Interviewer: What is the target here, and where on it does the binder sit? The starting sequences are these.
Target: MQRPTPQPPGPGQESAWDYPRPPRLEPVGERLRIEFNGVAIADTTAGHRVLETSHPPVYYFPPRDLLPASIVDAGGGSFCEWKGRACYHDVVVGDRRLERVAWSYPNPTDRFAAIAGHLAFYCGPMDGCYVGSERATPQPGGFYGGWVTSRVVGPFKGEPGTEGW
Starting nanobody: QVQLVESGGGLVQAGDSLRLSCAASGRTDIILVMGWFRQAPGKERERVASIFWSIDIPDYADSVKGRFTISRDNAKRTLYLQMNTLKPEDTAVYYCAARDAAEKIYWGQGTQVTVSS

Structure prediction before any mutation:
């Protein structure tokens, strides 16, 4: 069998296989937090998430809810056909620096206008990333920036055998 | 645009070691994550290992944990895969891959690794 069967979601769960392509943007009602090197570098109740088939959600933070000195522009950029040009950011707290672990779309396409200038983060390098009270884990495989919580079932792109998805 | 060229594949016996290299060129300033994938005949391509380009945080498939080590030398713009205790099941074409923040994946041409029993 070359493709896994999607897991059926239980009560209060959602399936990444019910997410759309092209991706959907929606607000997040839960509190989102990121901790690094002893501080909260992000803490918001006004976040958004991007949902795409086979991916756990990618969470976006409004700039006003970030610790301002901890976010440093890294230069460079790449192009996403759905969202436009992405900019990269470092996270710096005290004497610790994580290079190019966050991104933003300063001028996104109309579909994603609500996250203009908002930042998304890889959660693996952080000391903790939280959706509500639950600690998120990184999307499997290390290549994608989705955050896995118990609310969302897979299988997820990045697991063994998923490169064709 | 990023170009990736793998080397170091070959024919070895079970229990042997090999070291693969992947030279990156072009717009390497856009790379966030690099990794190794493999594809055996008749099977889907699978991730073997990955690592952030700027941070030493590797991730491994369960089938290779403890036997394979991913590393990089950013000054040489080179990714490595040290493969120890090779098994016939490790026989595949091994591909180097790189990802930018816009979710584009760049692939090398692949290098054959064959492990005889």
């Amino acid at each position: 069998m070359q493709r896994p069967t999607p897991q059926p979601p239980g009560p209060g769960q959602e399936s990444a296989w019910d997410y759309p392509r092209p991706p959907r943007l929606e607000p997040v009602g839960e509190r989102l937090r990121i901790e690094f090197n002893g501080v909260a570098i992000a803490d918001t109740t006004a976040g958004h998430r991007v949902l795409e088939t086979s991916h756990p959600p990618v969470y976006y933070f409004p700039p006003r809810d970030l610790l301002p000195a901890s976010i440093v522009d890294a230069g460079g950029g790449s192009f996403c056909e759905w969202k436009g040009r992405a900019c990269y950011h470092d996270v710096v707290v005290g004497d610790r620096r994580l290079e190019r672990v966050a991104w933003s779309y300063p001028n996104p396409t109309d579909r994603f206008a609500a996250i203009a200038g908002h930042l998304a983060f890889y959660c693996g390098p952080m000391d903790g990333c939280y959706v509500g009270s639950e600690r998120a884990t990184p999307q499997p495989g290390g290549f994608y920036g989705g955050w896995v919580t118990s609310r969302v079932v897979g299988p997820f792109k990045g697991e063994p055998g998923t490169e064709g998805w | 645009q990023v170009q990736l060229v793998e080397s170091g594949g070959g024919l070895v016996q079970a229990g042997d070691s090999l070291r693969l290299s992947c030279a990156a060129s072009g717009r390497t300033d856009i790379i966030l994550v690099m990794g190794w994938f493999r594809q055996a005949p008749g099977k889907e391509r699978e991730r073997v290992a990955s690592i952030f380009w700027s941070i030493d945080i590797p991730d491994y498939a369960d089938s290779v944990k403890g036997r394979f080590t991913i590393s990089r030398d950013n000054a040489k713009r080179t990714l490595y895969l040290q493969m120890n205790t090779l098994k016939p099941e490790d026989t595949a074409v091994y591909y180097c891959a790189a990802r930018d923040a816009a979710e584009k994946i760049y692939w090398g041409q692949g290098t054959q690794v064959t492990v005889s029993s």

Designer: The target is a DUF427 domain-containing protein, and the sequence may be only one domain of it. The binder is a nanobody of 117 residues, numbered sequentially along the chain rather than by an antibody scheme. The site combines strand residues, among them G77, S78, C80, Y88 and W103, with loop residues such as R100, Y122, P125 and the stretch from G141 to G145, which includes F143 and Y144. It is rich in aromatics, with some charge from E52, R85, E99 and R100. Every structure and every binding effect discussed here is a model's prediction, not a laboratory finding.

Interviewer: Begin with CDR3. The first mutant carries R to E at position 99, which swaps a long basic side chain for a shorter acidic one. How does it fare?

Designer: It is expected to be a stronger binder than the starting design, so it becomes the current lead. The starting design has no dependable modelled pose, so there are no old contacts to describe for R99. In the mutant, E99 lies against target F143 and Y144, and its side chain hydrogen-bonds to the backbone of Y144. A plausible reason is that the shorter acid can make that polar contact while still resting on the aromatics.

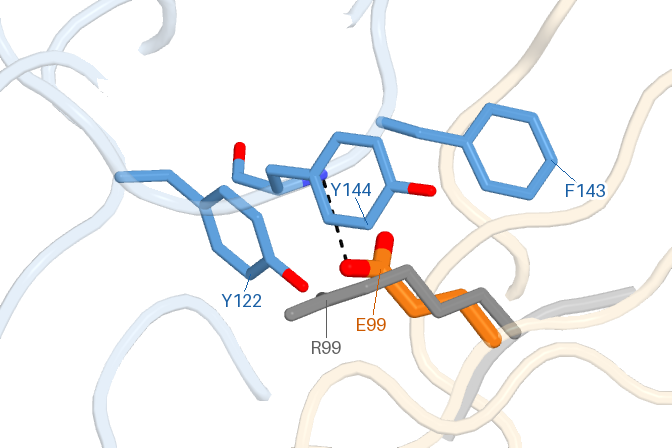
R to E at position 99, with the old side chain in gray, the new one in orange and target residues Y122, F143 and Y144 in blue. In every panel, a dashed line is a polar contact in that particular model; the text counts only contacts that most of the models share.

Interviewer: Staying in CDR3, the next mutant has E to K at position 103, a full reversal of charge. What is the prediction?

Designer: Strongly damaging, so the current lead stays as it is. In the lead, E103 lies against target Y144 but also sits close to target E52, another acid. On charge alone, lysine looks like a sensible answer to E52. Yet the mutant loses its dependable pose, so there are no new contacts to read, and the old ones don't explain the drop.

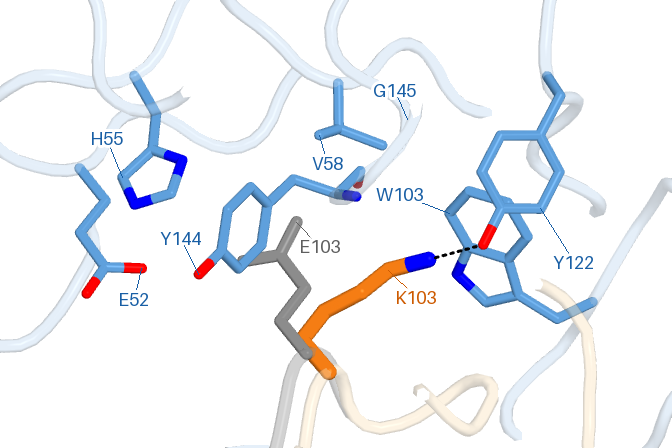
E to K at position 103, shown with target residues E52, W103, Y122 and Y144.

Interviewer: Now two mutations together: I to F at position 30 in CDR1, and S to G at position 50 in CDR2. Does the pair help?

Designer: No, this mutant is expected to be a much weaker binder, and it is not carried forward. In the lead, I30 nestles against target G77 and S78, and its backbone hydrogen-bonds to Y88. S50 touches F143, and its side chain hydrogen-bonds to the backbone of G141. Neither new residue has a reliable placement. Glycine has no side chain with which to replace serine's contacts, which may contribute, but the pair can't show which mutation does the harm.

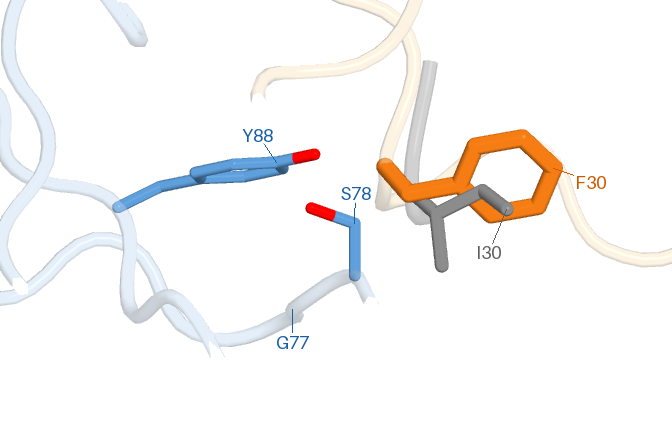
I to F at position 30, shown with target residues G77, S78 and Y88.

Interviewer: Back to CDR1 for D to S at position 29, which removes a negative charge. What happens?

Designer: The mutation is predicted to be advantageous, and the mutant becomes the current lead. The contacts don't explain why. Both D29 and S29 use their backbone to hydrogen-bond with target R100, so that link survives the change. Elsewhere the model even loses contacts: S50 no longer bonds to the backbone of G141, and the binder's E99 no longer rests on Y144.

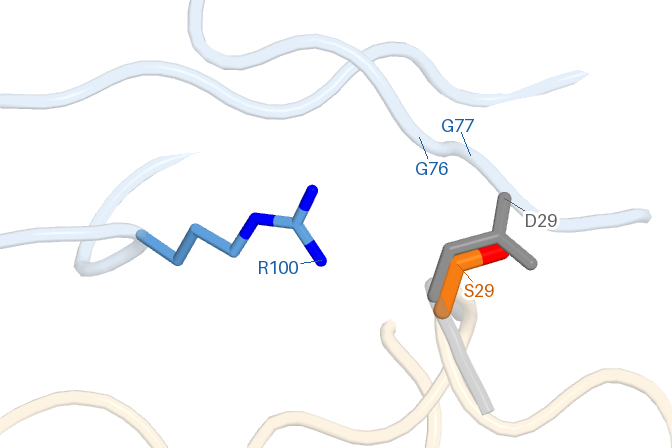
D to S at position 29, shown with target residues G76, G77 and R100.

Interviewer: The next mutant pairs L to I at position 32 in CDR1 with I to L at position 57 in CDR2. Both swaps keep size and greasiness nearly constant. Are they tolerated?

Designer: They are not; together they are predicted to be strongly damaging, and the lead is unchanged. L32 touches target Y88, R100 and Y122, while I32 keeps the two tyrosines but loses R100. Position 57 rests on P125 before and after. I55 also loses its contact with the target's E99, though R27, I30 and the binder's E99 each gain one. The altered shape at position 32 may matter, but the two mutations weren't separated.

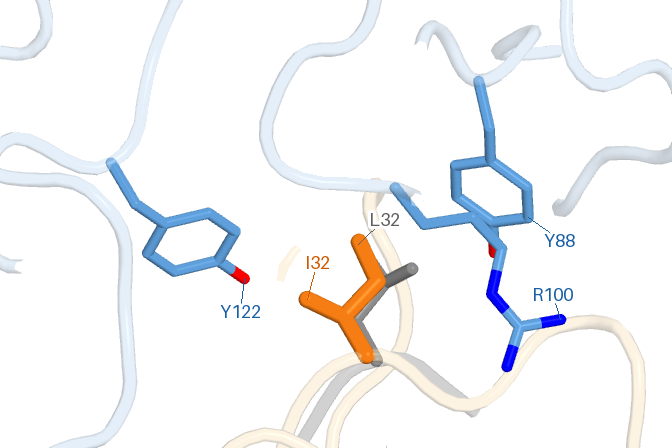
L to I at position 32, shown with target residues Y88, R100 and Y122.

Interviewer: Position 50 in CDR2 comes up again, this time alone, with S to Y. Does a large aromatic suit it?

Designer: This mutant is expected to be a far weaker binder, so the lead holds. S50 sits against F143, whereas Y50 lies on G141 and G142 instead. Around it, I31 gains a backbone hydrogen bond to R100, and W53 picks up the target's E99 and R100. In exchange, S54 loses that same E99, and I55 loses both L98 and E99. Tyrosine is much bulkier than serine, so it probably pushes the neighboring CDR2 contacts out of place.

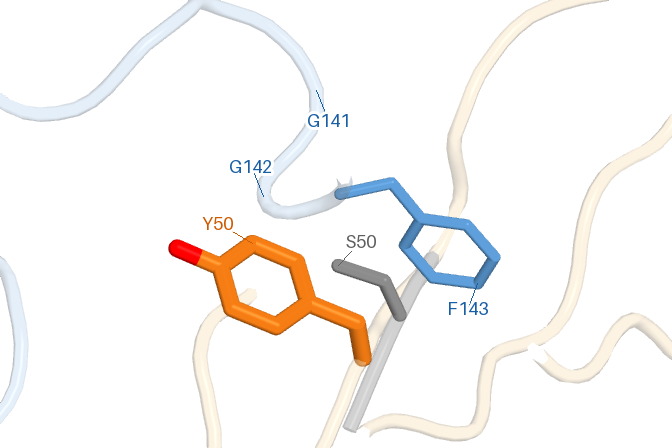
S to Y at position 50, shown with target residues G141, G142 and F143.

Interviewer: Also in CDR2, the next mutant has P to T at position 58. What does that do?

Designer: It is expected to be a stronger binder, and it takes over as the current lead. Neither P58 nor T58 keeps a steady contact with the target, so the interface offers no explanation. Losing proline's rigid ring might affect the loop itself, but that is a guess.

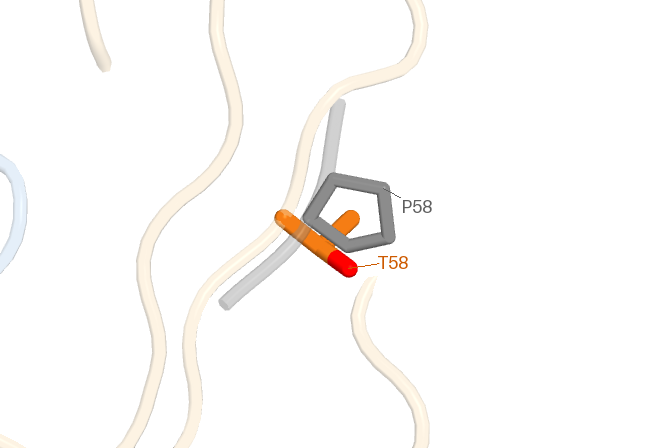
P to T at position 58, where no target residue is close enough to be drawn.

Interviewer: Position 32 returns with L to F, joined by E to I at position 103 in CDR3. Do more hydrophobic surfaces pay off?

Designer: The pair is predicted to be strongly damaging, and the lead stays put. F32 keeps L32's contacts with Y88, R100 and Y122 and adds V101. E103 only grazes K83 and Y144, while I103 settles on C80 and Y105. A102 also gains a backbone hydrogen bond to Y122. Against that, I30 gives up S78 and its backbone bond to Y88, though it now touches Y88 by packing, and S54 loses R100. The new bulk may disturb I30, but the model can't say which mutation is responsible.

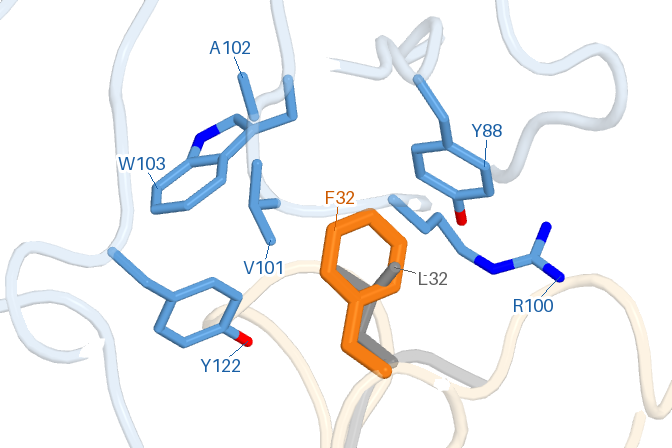
L to F at position 32, shown with target residues Y88, R100, V101 and Y122.

Interviewer: What about E to M at position 103 on its own?

Designer: That one is predicted to be tolerated: it comes out about level with the current lead, which is kept. E103's light touch on K83 and Y144 gives way to M103 lying against target W103 and Y144, and A101 gains a backbone hydrogen bond to S78. Methionine is flexible and hydrophobic, so it can plausibly rest on aromatics, but the added contacts bring no predicted gain.

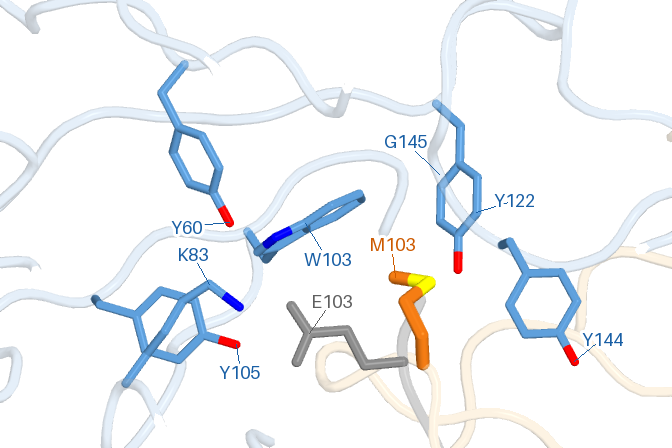
E to M at position 103, shown with target residues K83, W103, Y122 and Y144.

Interviewer: Position 29 in CDR1 now holds serine. The next mutant makes it S to R. How does a positive charge do there?

Designer: Badly: the mutant is expected to be a much weaker binder and is dropped. The backbone hydrogen bond to target R100 remains, but R29 now places its positive charge near that arginine's own. Repulsion between them is a likely reason. I30 also loses S78, S54 loses R100, and I55 loses the target's E99, while the binder's E99 and W107 gain contacts with Y144 and E163.

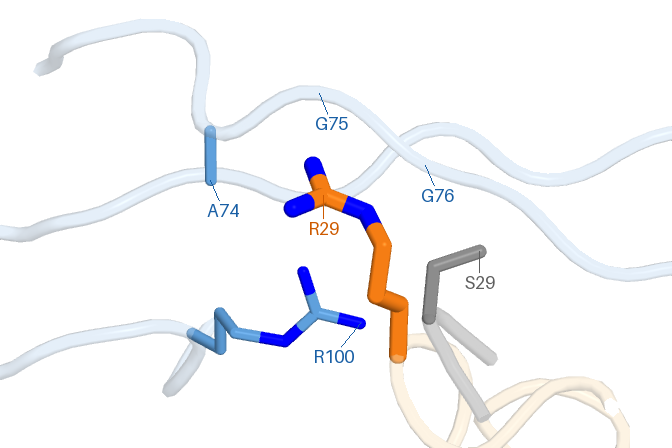
S to R at position 29, shown with target residues G75, G76 and R100.

Interviewer: At the end of CDR1, G to T at position 35 adds a small branched side chain. Is there room for it?

Designer: Apparently not, since the mutation is predicted to be strongly damaging and the lead is kept. G35 makes only slight contact with F143, and T35 has no dependable placement. The added bulk may be what this spot can't accept.

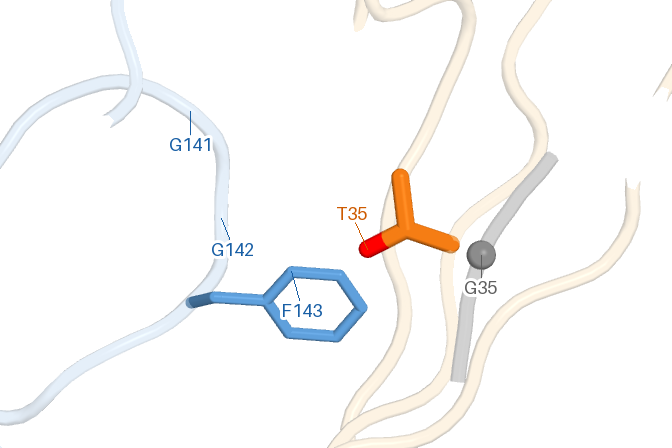
G to T at position 35, shown with target residues G141, G142 and F143.

Interviewer: Another pair: I to H at position 30 in CDR1, and E to Q at position 103 in CDR3. What is expected?

Designer: A far weaker binder, so nothing changes in the lead. I30 covers G77 and S78 and hydrogen-bonds to Y88 through its backbone, while E103 merely brushes K83 and Y144. Neither H30 nor Q103 is placed reliably. Histidine is more polar than isoleucine and may suit the spot less, but the pair leaves the cause open.

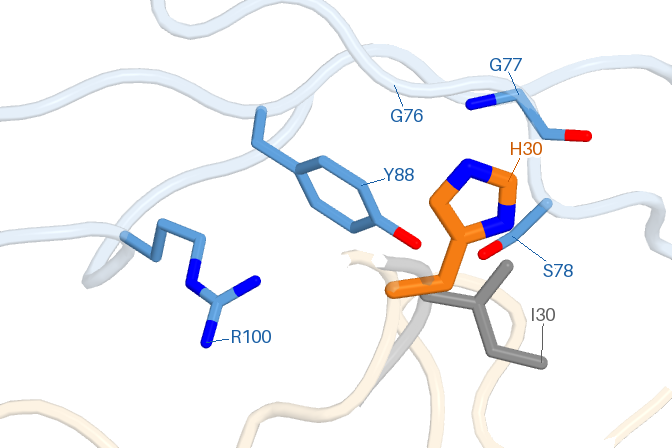
I to H at position 30, shown with target residues G77, S78, Y88 and R100.

Interviewer: At the start of CDR3, A to L at position 98 adds a larger hydrophobic side chain. Does that help near an aromatic site?

Designer: No, it is predicted to be strongly damaging, and the lead remains. A98 only skims F143, and with L98 the dependable pose is gone. Leucine's extra size is the likeliest problem.

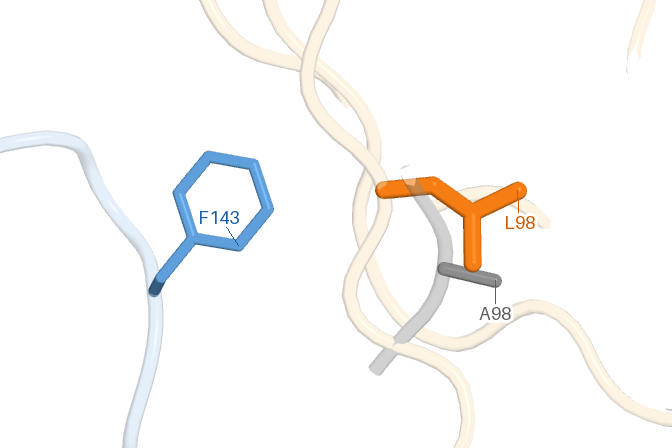
A to L at position 98, shown with target residue F143.

Interviewer: Further along CDR3, A to D at position 101 introduces an acid. What does it do?

Designer: It is expected to make a much weaker binder, and the lead stands, even though the contacts look richer. A101 lies on Y88 and hydrogen-bonds to it through its backbone. D101 keeps both and adds side-chain hydrogen bonds to S78 and to that residue's backbone. Meanwhile I30 and D100 lose their own contacts with S78. A second acid beside D100 may be unfavorable, but the contacts don't settle it.

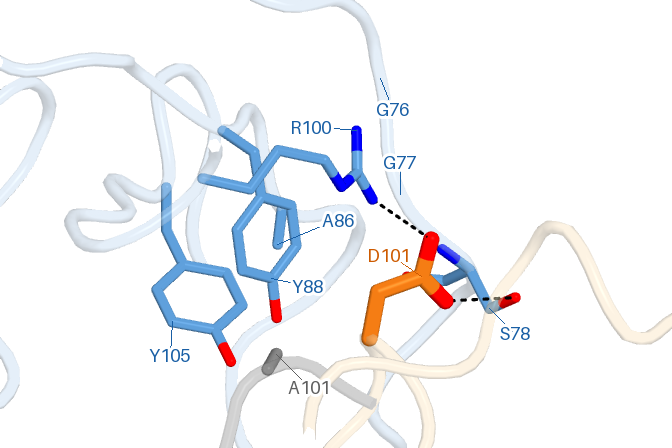
A to D at position 101, shown with target residues G77, S78, Y88 and R100.

Interviewer: One more pair: I to F at position 31 in CDR1, with A to S at position 102 in CDR3. Where does that leave things?

Designer: The pair is predicted to be advantageous, and this mutant becomes the current lead. I31 and A102 have no steady target contact beforehand. F31 then just reaches R100, and S102 sits against C80. R47 gains a side-chain hydrogen bond to the backbone of G141, and A101 gains a backbone one to S78. Serine is small enough to fit beside C80, but the credit can't be divided between the two mutations.

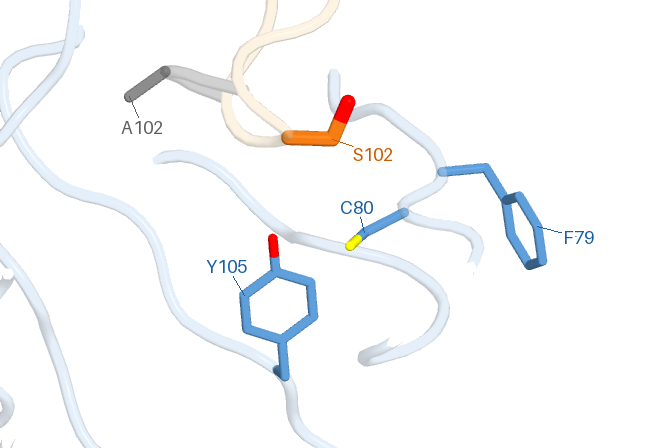
A to S at position 102, with the old binder laid onto the new pose and target residues F79, C80 and Y105 shown.

Interviewer: So which design finishes as the overall best?

Designer: That last mutant. It carries R99E, D29S, P58T, I31F and A102S, is expected to be a far stronger binder than the starting design, and has a confident modelled interface.
Final nanobody: QVQLVESGGGLVQAGDSLRLSCAASGRTSIFLVMGWFRQAPGKERERVASIFWSIDITDYADSVKGRFTISRDNAKRTLYLQMNTLKPEDTAVYYCAAEDASEKIYWGQGTQVTVSS

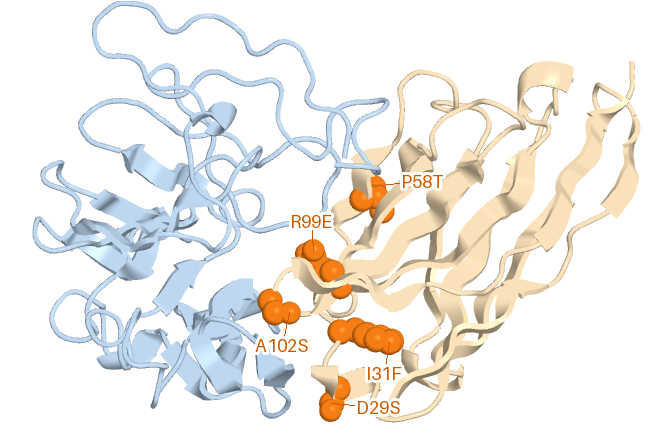
The whole final complex, with the target in pale blue, the binder in pale orange and the side chains that differ from the start as orange spheres.

Interviewer: What, then, does this target want from a binder?

Designer: The predictions favor a hydrophobic core from CDR1 and CDR2. I30 covers G77 and S78, L32 meets Y88, R100 and Y122, and F52, I55 and I57 gather around P125. Replacements at 30 and 32 all fare much worse, though always alongside a second mutation, so keeping isoleucine and leucine is a sensible default rather than a proven rule.

Small residues are favored at 35, 98 and 101, where threonine, leucine and aspartate respectively are each strongly damaging alone. Position 50 also favors a small side chain: tyrosine fails alone, and glycine fails in a pair, so serine looks the safest choice.

In CDR3, position 99 favors glutamate, which in the final model hydrogen-bonds to Y122 and to the backbone of Y144. Position 103 accepts glutamate or methionine but not lysine, despite E52 nearby; isoleucine and glutamine were seen only in failing pairs. At 29, serine is preferred to aspartate, and arginine, so close to target R100, is best avoided.

Threonine at 58 helps for reasons the interface doesn't show, and F31 and S102 are supported only as a pair. Finally, added contacts are a poor guide by themselves: D101 gains several and is still predicted to be much worse.